The target was the cell division protein ZapA from Rhodothalassium salexigens.

Target sequence: MGQITLHVNNRPYTLACRDGEEAQLVYLAAYVDDRINELIQKVGQVGEERLLLMTALLLADEMQEMQRGYGVVNADDAADKVTDAARSVEALVERLRQAS

Starting antibody Fv, with heavy (H:) and light (L:) chains each numbered sequentially: VH: QVQLQESGPGLVKPSETLSLTCTVSGGSISSGSRIFGWIRQPPGKGLEWIGSILNLGTTFYNPSLKSRVTISVDTSKNQFSLKMNSMTAADTAVYYCARRGRPEGASPSLGQLSLFSYWGQGTLVTVSS VL: QSALTQPPSVSGAPGQRVAISCTGSSAYMSNPNFLHWYQQLPRTAPKLLIYGSSNRPSGVPDRFSGSQSGTSASLVITGLQPEDEADYFCQSFDLSSGVYVFGTGTKVTVL

A model of the two together, with the target as the first chain:
Amino acid sequence: MGQITLHVNNRPYTLACRDGEEAQLVYLAAYVDDRINELIQKVGQVGEERLLLMTALLLADEMQEMQRGYGVVNADDAADKVTDAARSVEALVERLRQAS
Amino acid sequence: QVQLQESGPGLVKPSETLSLTCTVSGGSISSGSRIFGWIRQPPGKGLEWIGSILNLGTTFYNPSLKSRVTISVDTSKNQFSLKMNSMTAADTAVYYCARRGRPEGASPSLGQLSLFSYWGQGTLVTVSS
Amino acid sequence: QSALTQPPSVSGAPGQRVAISCTGSSAYMSNPNFLHWYQQLPRTAPKLLIYGSSNRPSGVPDRFSGSQSGTSASLVITGLQPEDEADYFCQSFDLSSGVYVFGTGTKVTVL
């Protein structure tokens, strides 16, 4: 068990990280950061907590759209991927709550 | 629009270090997508990912090259760079810098973190005595 | 050895259909969202052609289509045009390791 520092909206977040999860967390944080920067271009800097909530809602919407796309083919595989993504987001949110 | 331009020497002697720089224009290197990569292509051959730099500091490298590659960023110059030690004739290639970005007209999706939408024109590096 | 294998070449006459396969291990082929295709015209940088196995960016003609099933992906060009003569590469990504891989490349020749 080690630590990793992620950057989202130009702020560092140091989280506990299991060995082998470093790459996944870094890339997922970069995706979240990309979505936040797009939101800032549309709504401005409206506060970190609000931007994170808006981003989480957009990601949840993306998960729902992905399930619709997989509903005809490979439904079990699509469900597994969505579940893994959701668990990763939930773990990140819980770590952020503990850090504040 | 975002544009990338490689710069550096076209000729490197065997055993020496290659140093290349990618200059980003049409946007800040510290805003928007911050995943950048280096890819090379030996003449007449395929593409090989060298490495990537994320969050202006975190790096991932091709395992076959990791021992001799360093990628870095200079935000004040809007640039990121590649250093590759111990060059040999096998390292002769066109070197591209690249940046992740959402394709024009695309809806956001997680898969977009794994593609390169913006490429430099490439620079040929020849390793010769 | 590349982790993603493509045929070295395919050819077709103008108007015909050609298909290019891309195969690899489950580490790189398990998520269709991480499988992409690039077109490289002679003496130019690669250009994104298909992303997420089957989606076309703006500006890519609809005669290009992609699909993936299991450990195999396919790029199909219908109505082959002379300007489609190029090299085509699949590319994938392993999220757990942060490693990108390119396919071995396929040269398309228009007869």

Every structure and binding outcome described here was predicted by computer, and none was measured in an experiment.

With H:T58→N, in CDR-H2, the complex was predicted to be about as tight as with the starting design. Asparagine lay against target V26, as threonine had. H:S33 gained a hydrogen bond to the backbone of target H7, while H:L110 lost contact with target L28. The starting antibody remained the working design.

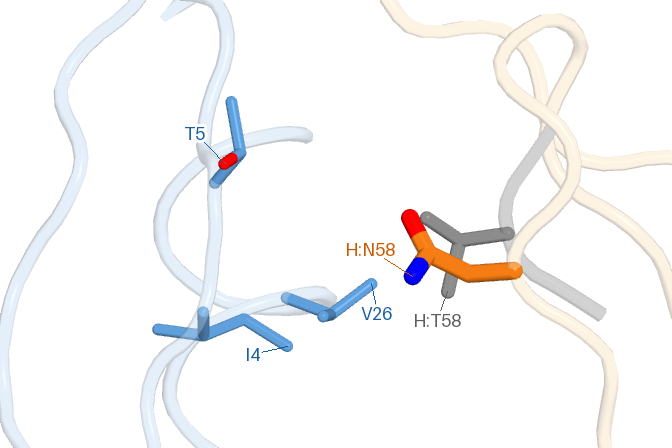
H:T58→N beside target I4, T5 and V26, with the old side chain gray, the new one orange and target residues blue. Throughout, dashed lines are the polar contacts of just the one model drawn; a bond that most other predictions lack is treated as absent in the text.

The variant bearing L:S96→K, in CDR-L3, was expected to engage the target as tightly as the working design. Serine had only grazed target G20 and A23. The longer lysine also brushed Q24 but found no firm partner, and it was not kept.

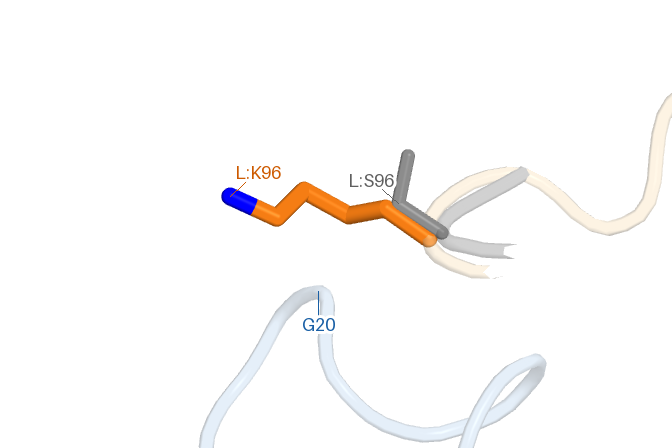
L:S96→K near target G20.

H:F60→L, in CDR-H2, made the binder no more or less sticky in the model. Phenylalanine had covered target A23, V26 and Y27, whereas leucine reached only A23 and Y27. Contacts elsewhere were both gained and lost, with H:R100 and H:Q112 settling against target Y27 and Y31. The aromatic ring seemed dispensable, but the working design stood.

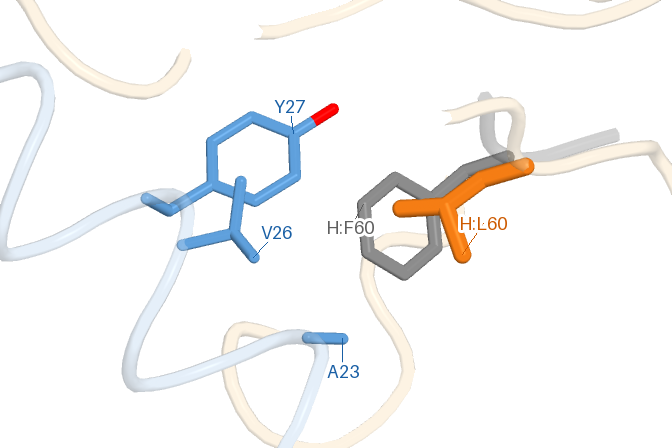
H:F60→L with target A23, V26 and Y27.

Modelled with the target, the H:P108→S variant seemed no different as a binder. Serine preserved this CDR-H3 position's contact with target R35 and added a hydrogen bond to E38. The antibody moved, however, and H:L110 left target L28. An exposed hydrogen bond often gains little over bonding to water, and this substitution was dropped.

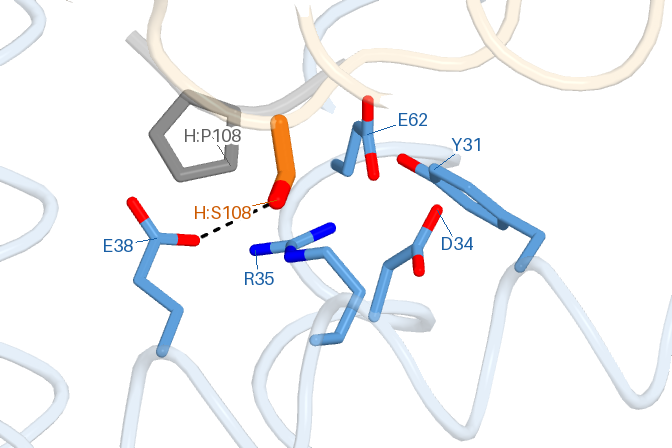
H:P108→S among target Y31, D34, R35, E38 and E62.

For L:F93→Q, in CDR-L3, the prediction was impaired binding. Phenylalanine had rested against target Y27, and with glutamine the antibody could not be placed reliably. There were thus no new contacts to inspect, but a polar amide was probably a poor replacement for a ring beside that tyrosine. L:F93 stayed.

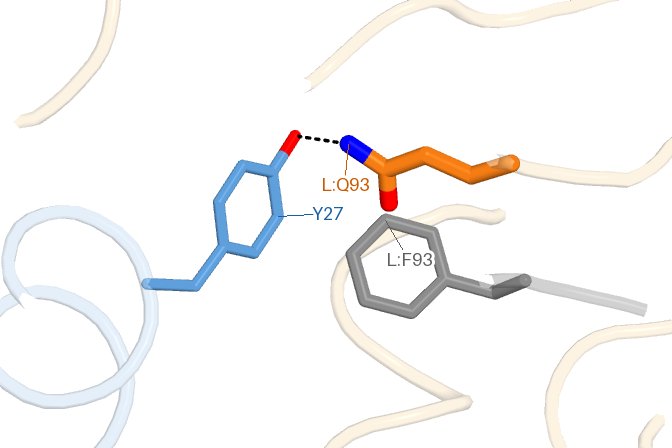
L:F93→Q and target Y27.

Together, H:S33→K, H:P108→R and H:S109→R gave a complex predicted to be looser than the working design's. In CDR-H1, H:K33 met target D33, where serine had only skimmed D34. H:R108 formed a salt bridge with target E38 but sat near the positive R35, and H:R109 lacked the backbone hydrogen bond that serine had made to target Y31. Repulsion or the missing bond might have mattered, though no single substitution could be blamed. The set was discarded.

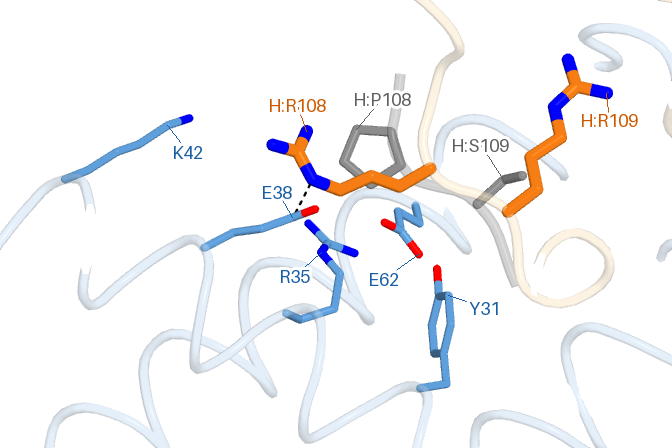
H:P108→R and H:S109→R with target Y31, R35, E38, K42 and E62.

The binder bearing H:L110→M, in CDR-H3, was predicted to hold the target about as tightly as the working design. Leucine had contacted target L28 and Y31, with a backbone hydrogen bond to Y31. In an altered orientation, methionine stayed against Y31 while its backbone bonded to target E62. Either hydrophobic side chain apparently served, and leucine was retained.

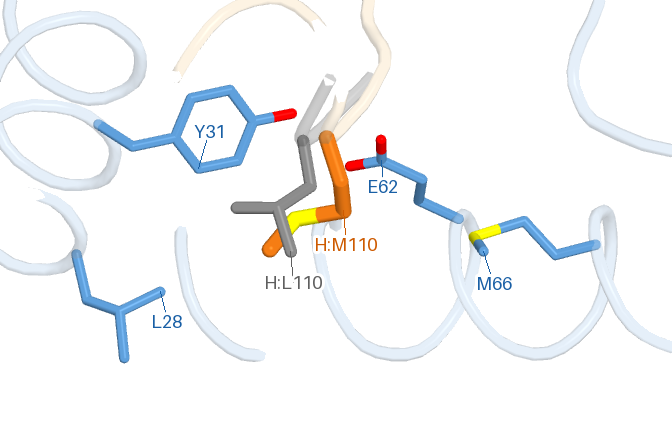
H:L110→M among target L28, Y31, E62 and M66.

The combination of L:S30→G, L:N33→G and L:L95→Y made the binder less sticky in the model. The two CDR-L1 positions had offered little beyond a faint touch between L:N33 and target M66, which disappeared. In CDR-L3, leucine had lain against target Q24 and Y27. As the antibody repositioned, tyrosine contacted Q24 and L28 and bonded to the Q24 backbone, but left Y27. That loss, or extra flexibility from the glycines, might have explained the result. None was adopted.

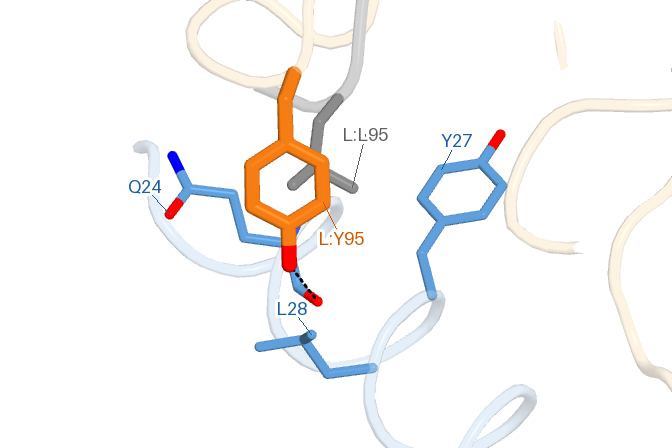
L:L95→Y with target Q24, Y27 and L28.

The H:P108→K variant seemed neither stronger nor weaker when modelled. Lysine still leaned on target R35, though it brought positive charge close to R35 and K42. Elsewhere, H:R100 gained contact with target Y27 as H:L113 lost it. A positive residue was evidently tolerable here, so charge at this position alone was unlikely to explain the earlier result with H:R108. Proline stayed.

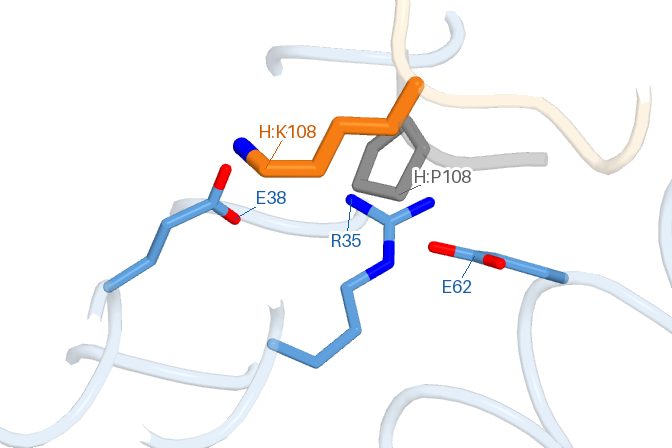
H:P108→K with target R35, E38 and E62, the old binder superimposed on the new pose.

H:F60→V was predicted to improve binding. Valine gave up phenylalanine's contacts with target V26 and Y27 and only brushed A23, but the antibody settled differently. H:R34 reached target H7, H:I35 reached V26 and H:L54 reached A23, while H:T58 left V26 and H:L110 left L28. Since leucine had been neutral, the still smaller valine may have made room for neighbors to fit better. This variant became the working design.

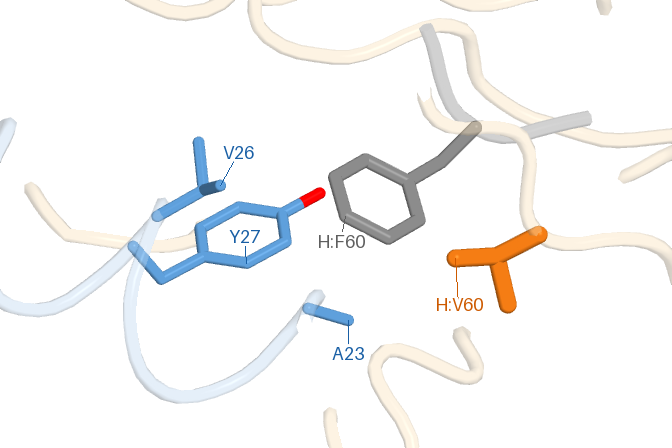
H:F60→V beside target A23, V26 and Y27.

With L:N31→Y, in CDR-L1, the complex was predicted to be no different from the new working design's. Neither side chain made lasting contact with the target, so the ring had nothing to bury itself against. A new backbone hydrogen bond from H:P108 to target R35 brought no evident benefit, and the substitution was left out.

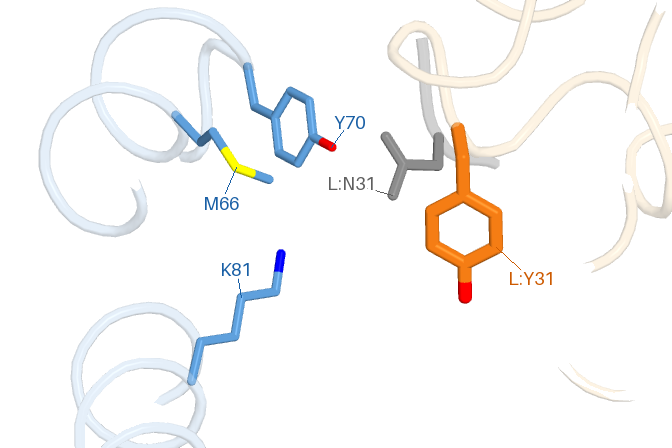
L:N31→Y with target M66, Y70 and K81.

The variant combining H:S52→T, L:F93→D and L:S96→D was expected to engage the target far less tightly, and it yielded no trustworthy binding geometry. H:S52, in CDR-H2, had skimmed target Y27, L:S96 had skimmed G20 and Q24, and L:F93 had pressed against Y27. Given the glutamine result, replacing that ring with a charge was the leading suspect, although the other substitutions may have contributed. All were rejected.

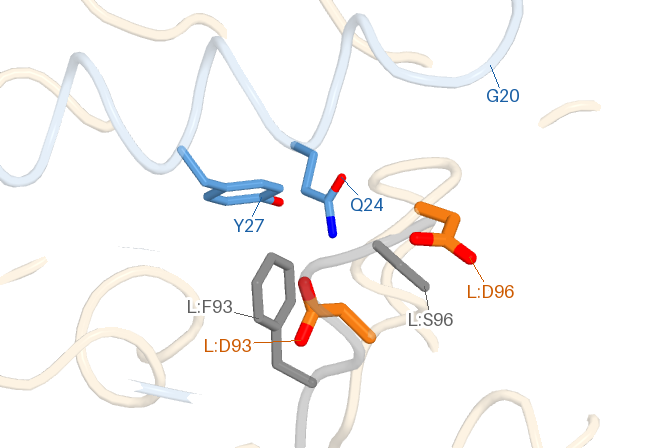
L:S96→D and L:F93→D with target G20, Q24 and Y27.

H:S107→N, in CDR-H3, left the binder's predicted stickiness about the same. Serine had hydrogen-bonded to target E38, whereas asparagine made no persistent contact. This suggested that the bond was worth little, much like the one H:S108 had made to the same glutamate. The working design was unchanged.

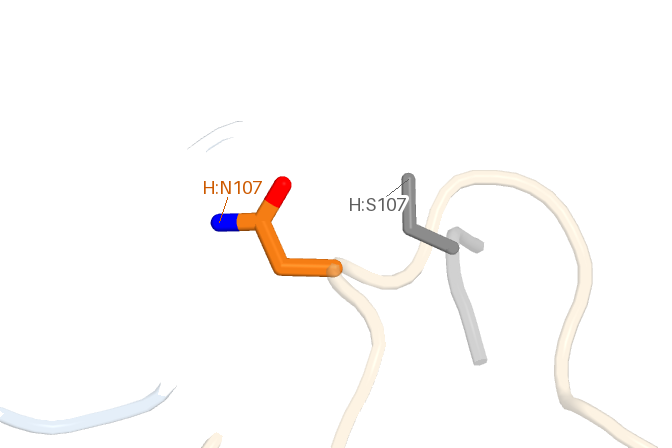
H:S107→N, with the old binder superimposed on the new pose and no target residue near enough to draw.

In the modelled complex, the H:Q112→H variant appeared to be a stronger binder. Glutamine at this CDR-H3 position had no stable target contact, and histidine only grazed target D34, although H:R102 now lay against that aspartate. The ring may have helped arrange the loop, but these small changes did not fully explain the gain. The working design now carried H:V60 and H:H112.

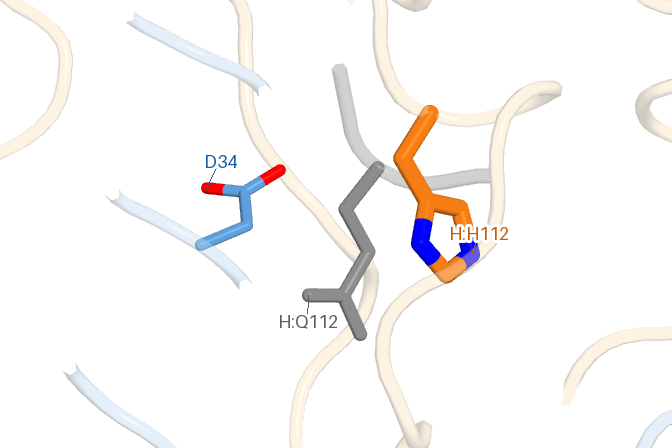
H:Q112→H near target D34.

On this background, H:T58→N again gave a prediction of unaltered binding. Threonine had lightly touched target E22, and asparagine lightly touched I4 instead. Its amide formed no hydrogen bond to the target, and the substitution was not carried forward.

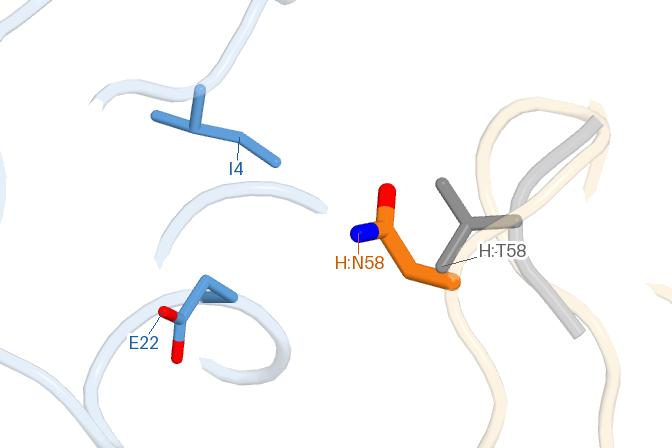
H:T58→N with target I4 and E22.

With H:R102→Y, in CDR-H3, the complex was predicted to be about as tight as the working design's. Both side chains lay against target D34. Even beside an acidic residue, this position seemed to need no positive charge, perhaps because a large side chain covered the surface either way. Arginine was kept.

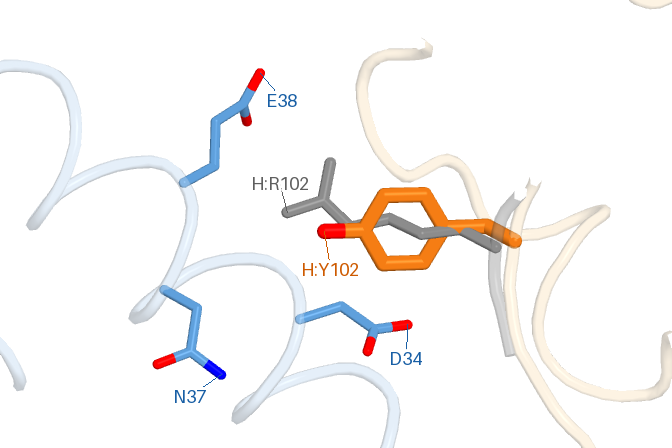
H:R102→Y with target D34, N37 and E38.

The binder bearing H:S114→P, in CDR-H3, was expected to engage the target far less tightly, and the model found no convincing placement for it. Serine had made no consistent target contact, so a lost interaction could not account for this. Proline restricts the backbone and removes its amide hydrogen, and it may have distorted the loop near target Y27. Serine stayed.

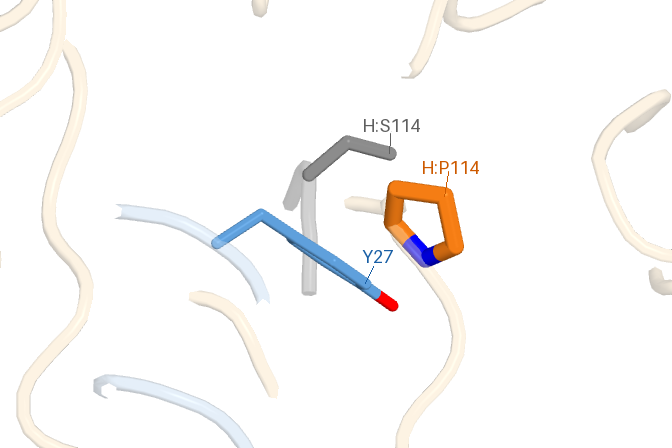
H:S114→P and target Y27.

Together, H:T58→N, H:V60→L and L:S96→K made the binder stickier in the model. The antibody reoriented, and H:N58 hydrogen-bonded to the backbone of target T5 and H7 and rested against V26, where threonine had only grazed E22. H:L60 contacted target A23 and V26, more than valine had managed, while L:K96 merely brushed G20, A23 and Q24. H:N55 also bonded to the target H7 backbone, H:L54 reached A30, and H:R34 traded H7 for a salt bridge with D33, though H:I35 left V26 and Y27.

Each new residue had been neutral alone on an earlier background, so none could take sole credit. They may have cooperated to seat CDR-H2 against the target's strand. This variant became the working design.

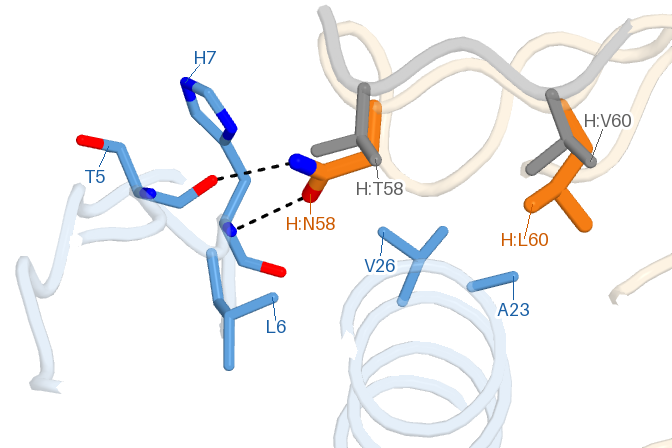
H:T58→N and H:V60→L with target T5, L6, H7, A23 and V26, the old binder superimposed on the new pose.

That design was the best overall. It differed from the start by H:T58→N, H:F60→L, H:Q112→H and L:S96→K, and was predicted to bind far better, with moderate confidence in its interface.

Final sequence: VH: QVQLQESGPGLVKPSETLSLTCTVSGGSISSGSRIFGWIRQPPGKGLEWIGSILNLGNTLYNPSLKSRVTISVDTSKNQFSLKMNSMTAADTAVYYCARRGRPEGASPSLGHLSLFSYWGQGTLVTVSS VL: QSALTQPPSVSGAPGQRVAISCTGSSAYMSNPNFLHWYQQLPRTAPKLLIYGSSNRPSGVPDRFSGSQSGTSASLVITGLQPEDEADYFCQSFDLKSGVYVFGTGTKVTVL

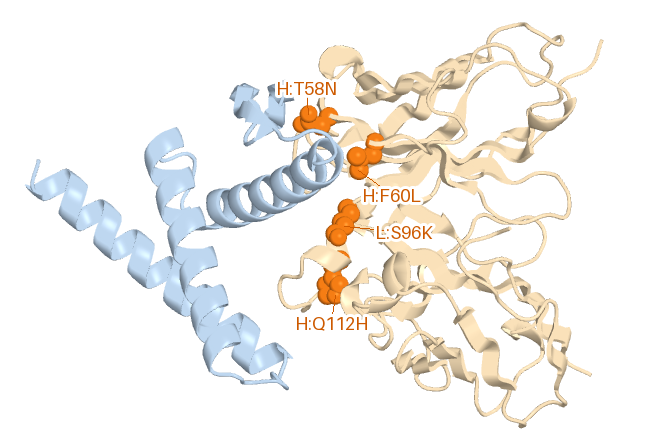
The whole final complex, with the target pale blue, the binder pale orange and side chains that differ from the start as orange spheres.

The predictions favored a binder that covered the target's helical face around Y27 with nonpolar side chains. In the final model, L:F34, L:F93, L:L95, H:L110 and H:L113 surrounded that tyrosine, with the heavy-chain leucines also covering Y31. Phenylalanine was preferred at L:93, while H:110 accepted leucine or methionine. Toward target A23, V26 and A30, H:L54 and H:L60 supplied aliphatic contacts. Whether valine or leucine suited H:60 seemed to depend on the accompanying residues.

Around this core, the best model placed the amides of H:N55 and H:N58 against the backbone of the target's T5–H7 strand, and paired H:R34 with target D33 and H:R100 and H:R102 with target D34. Tyrosine also served at H:102, and histidine was favored over glutamine at H:112. Single substitutions at H:107, H:108 and L:31 made little difference.

The predictions argued against a polar or charged residue at L:93 and against proline at H:114, whose backbone bonded to target Y27 in the final model. Less certainly, because they were tested only in groups, they disfavored adding several positive charges across CDR-H1 and CDR-H3, or combining CDR-L1 glycines with tyrosine at L:95.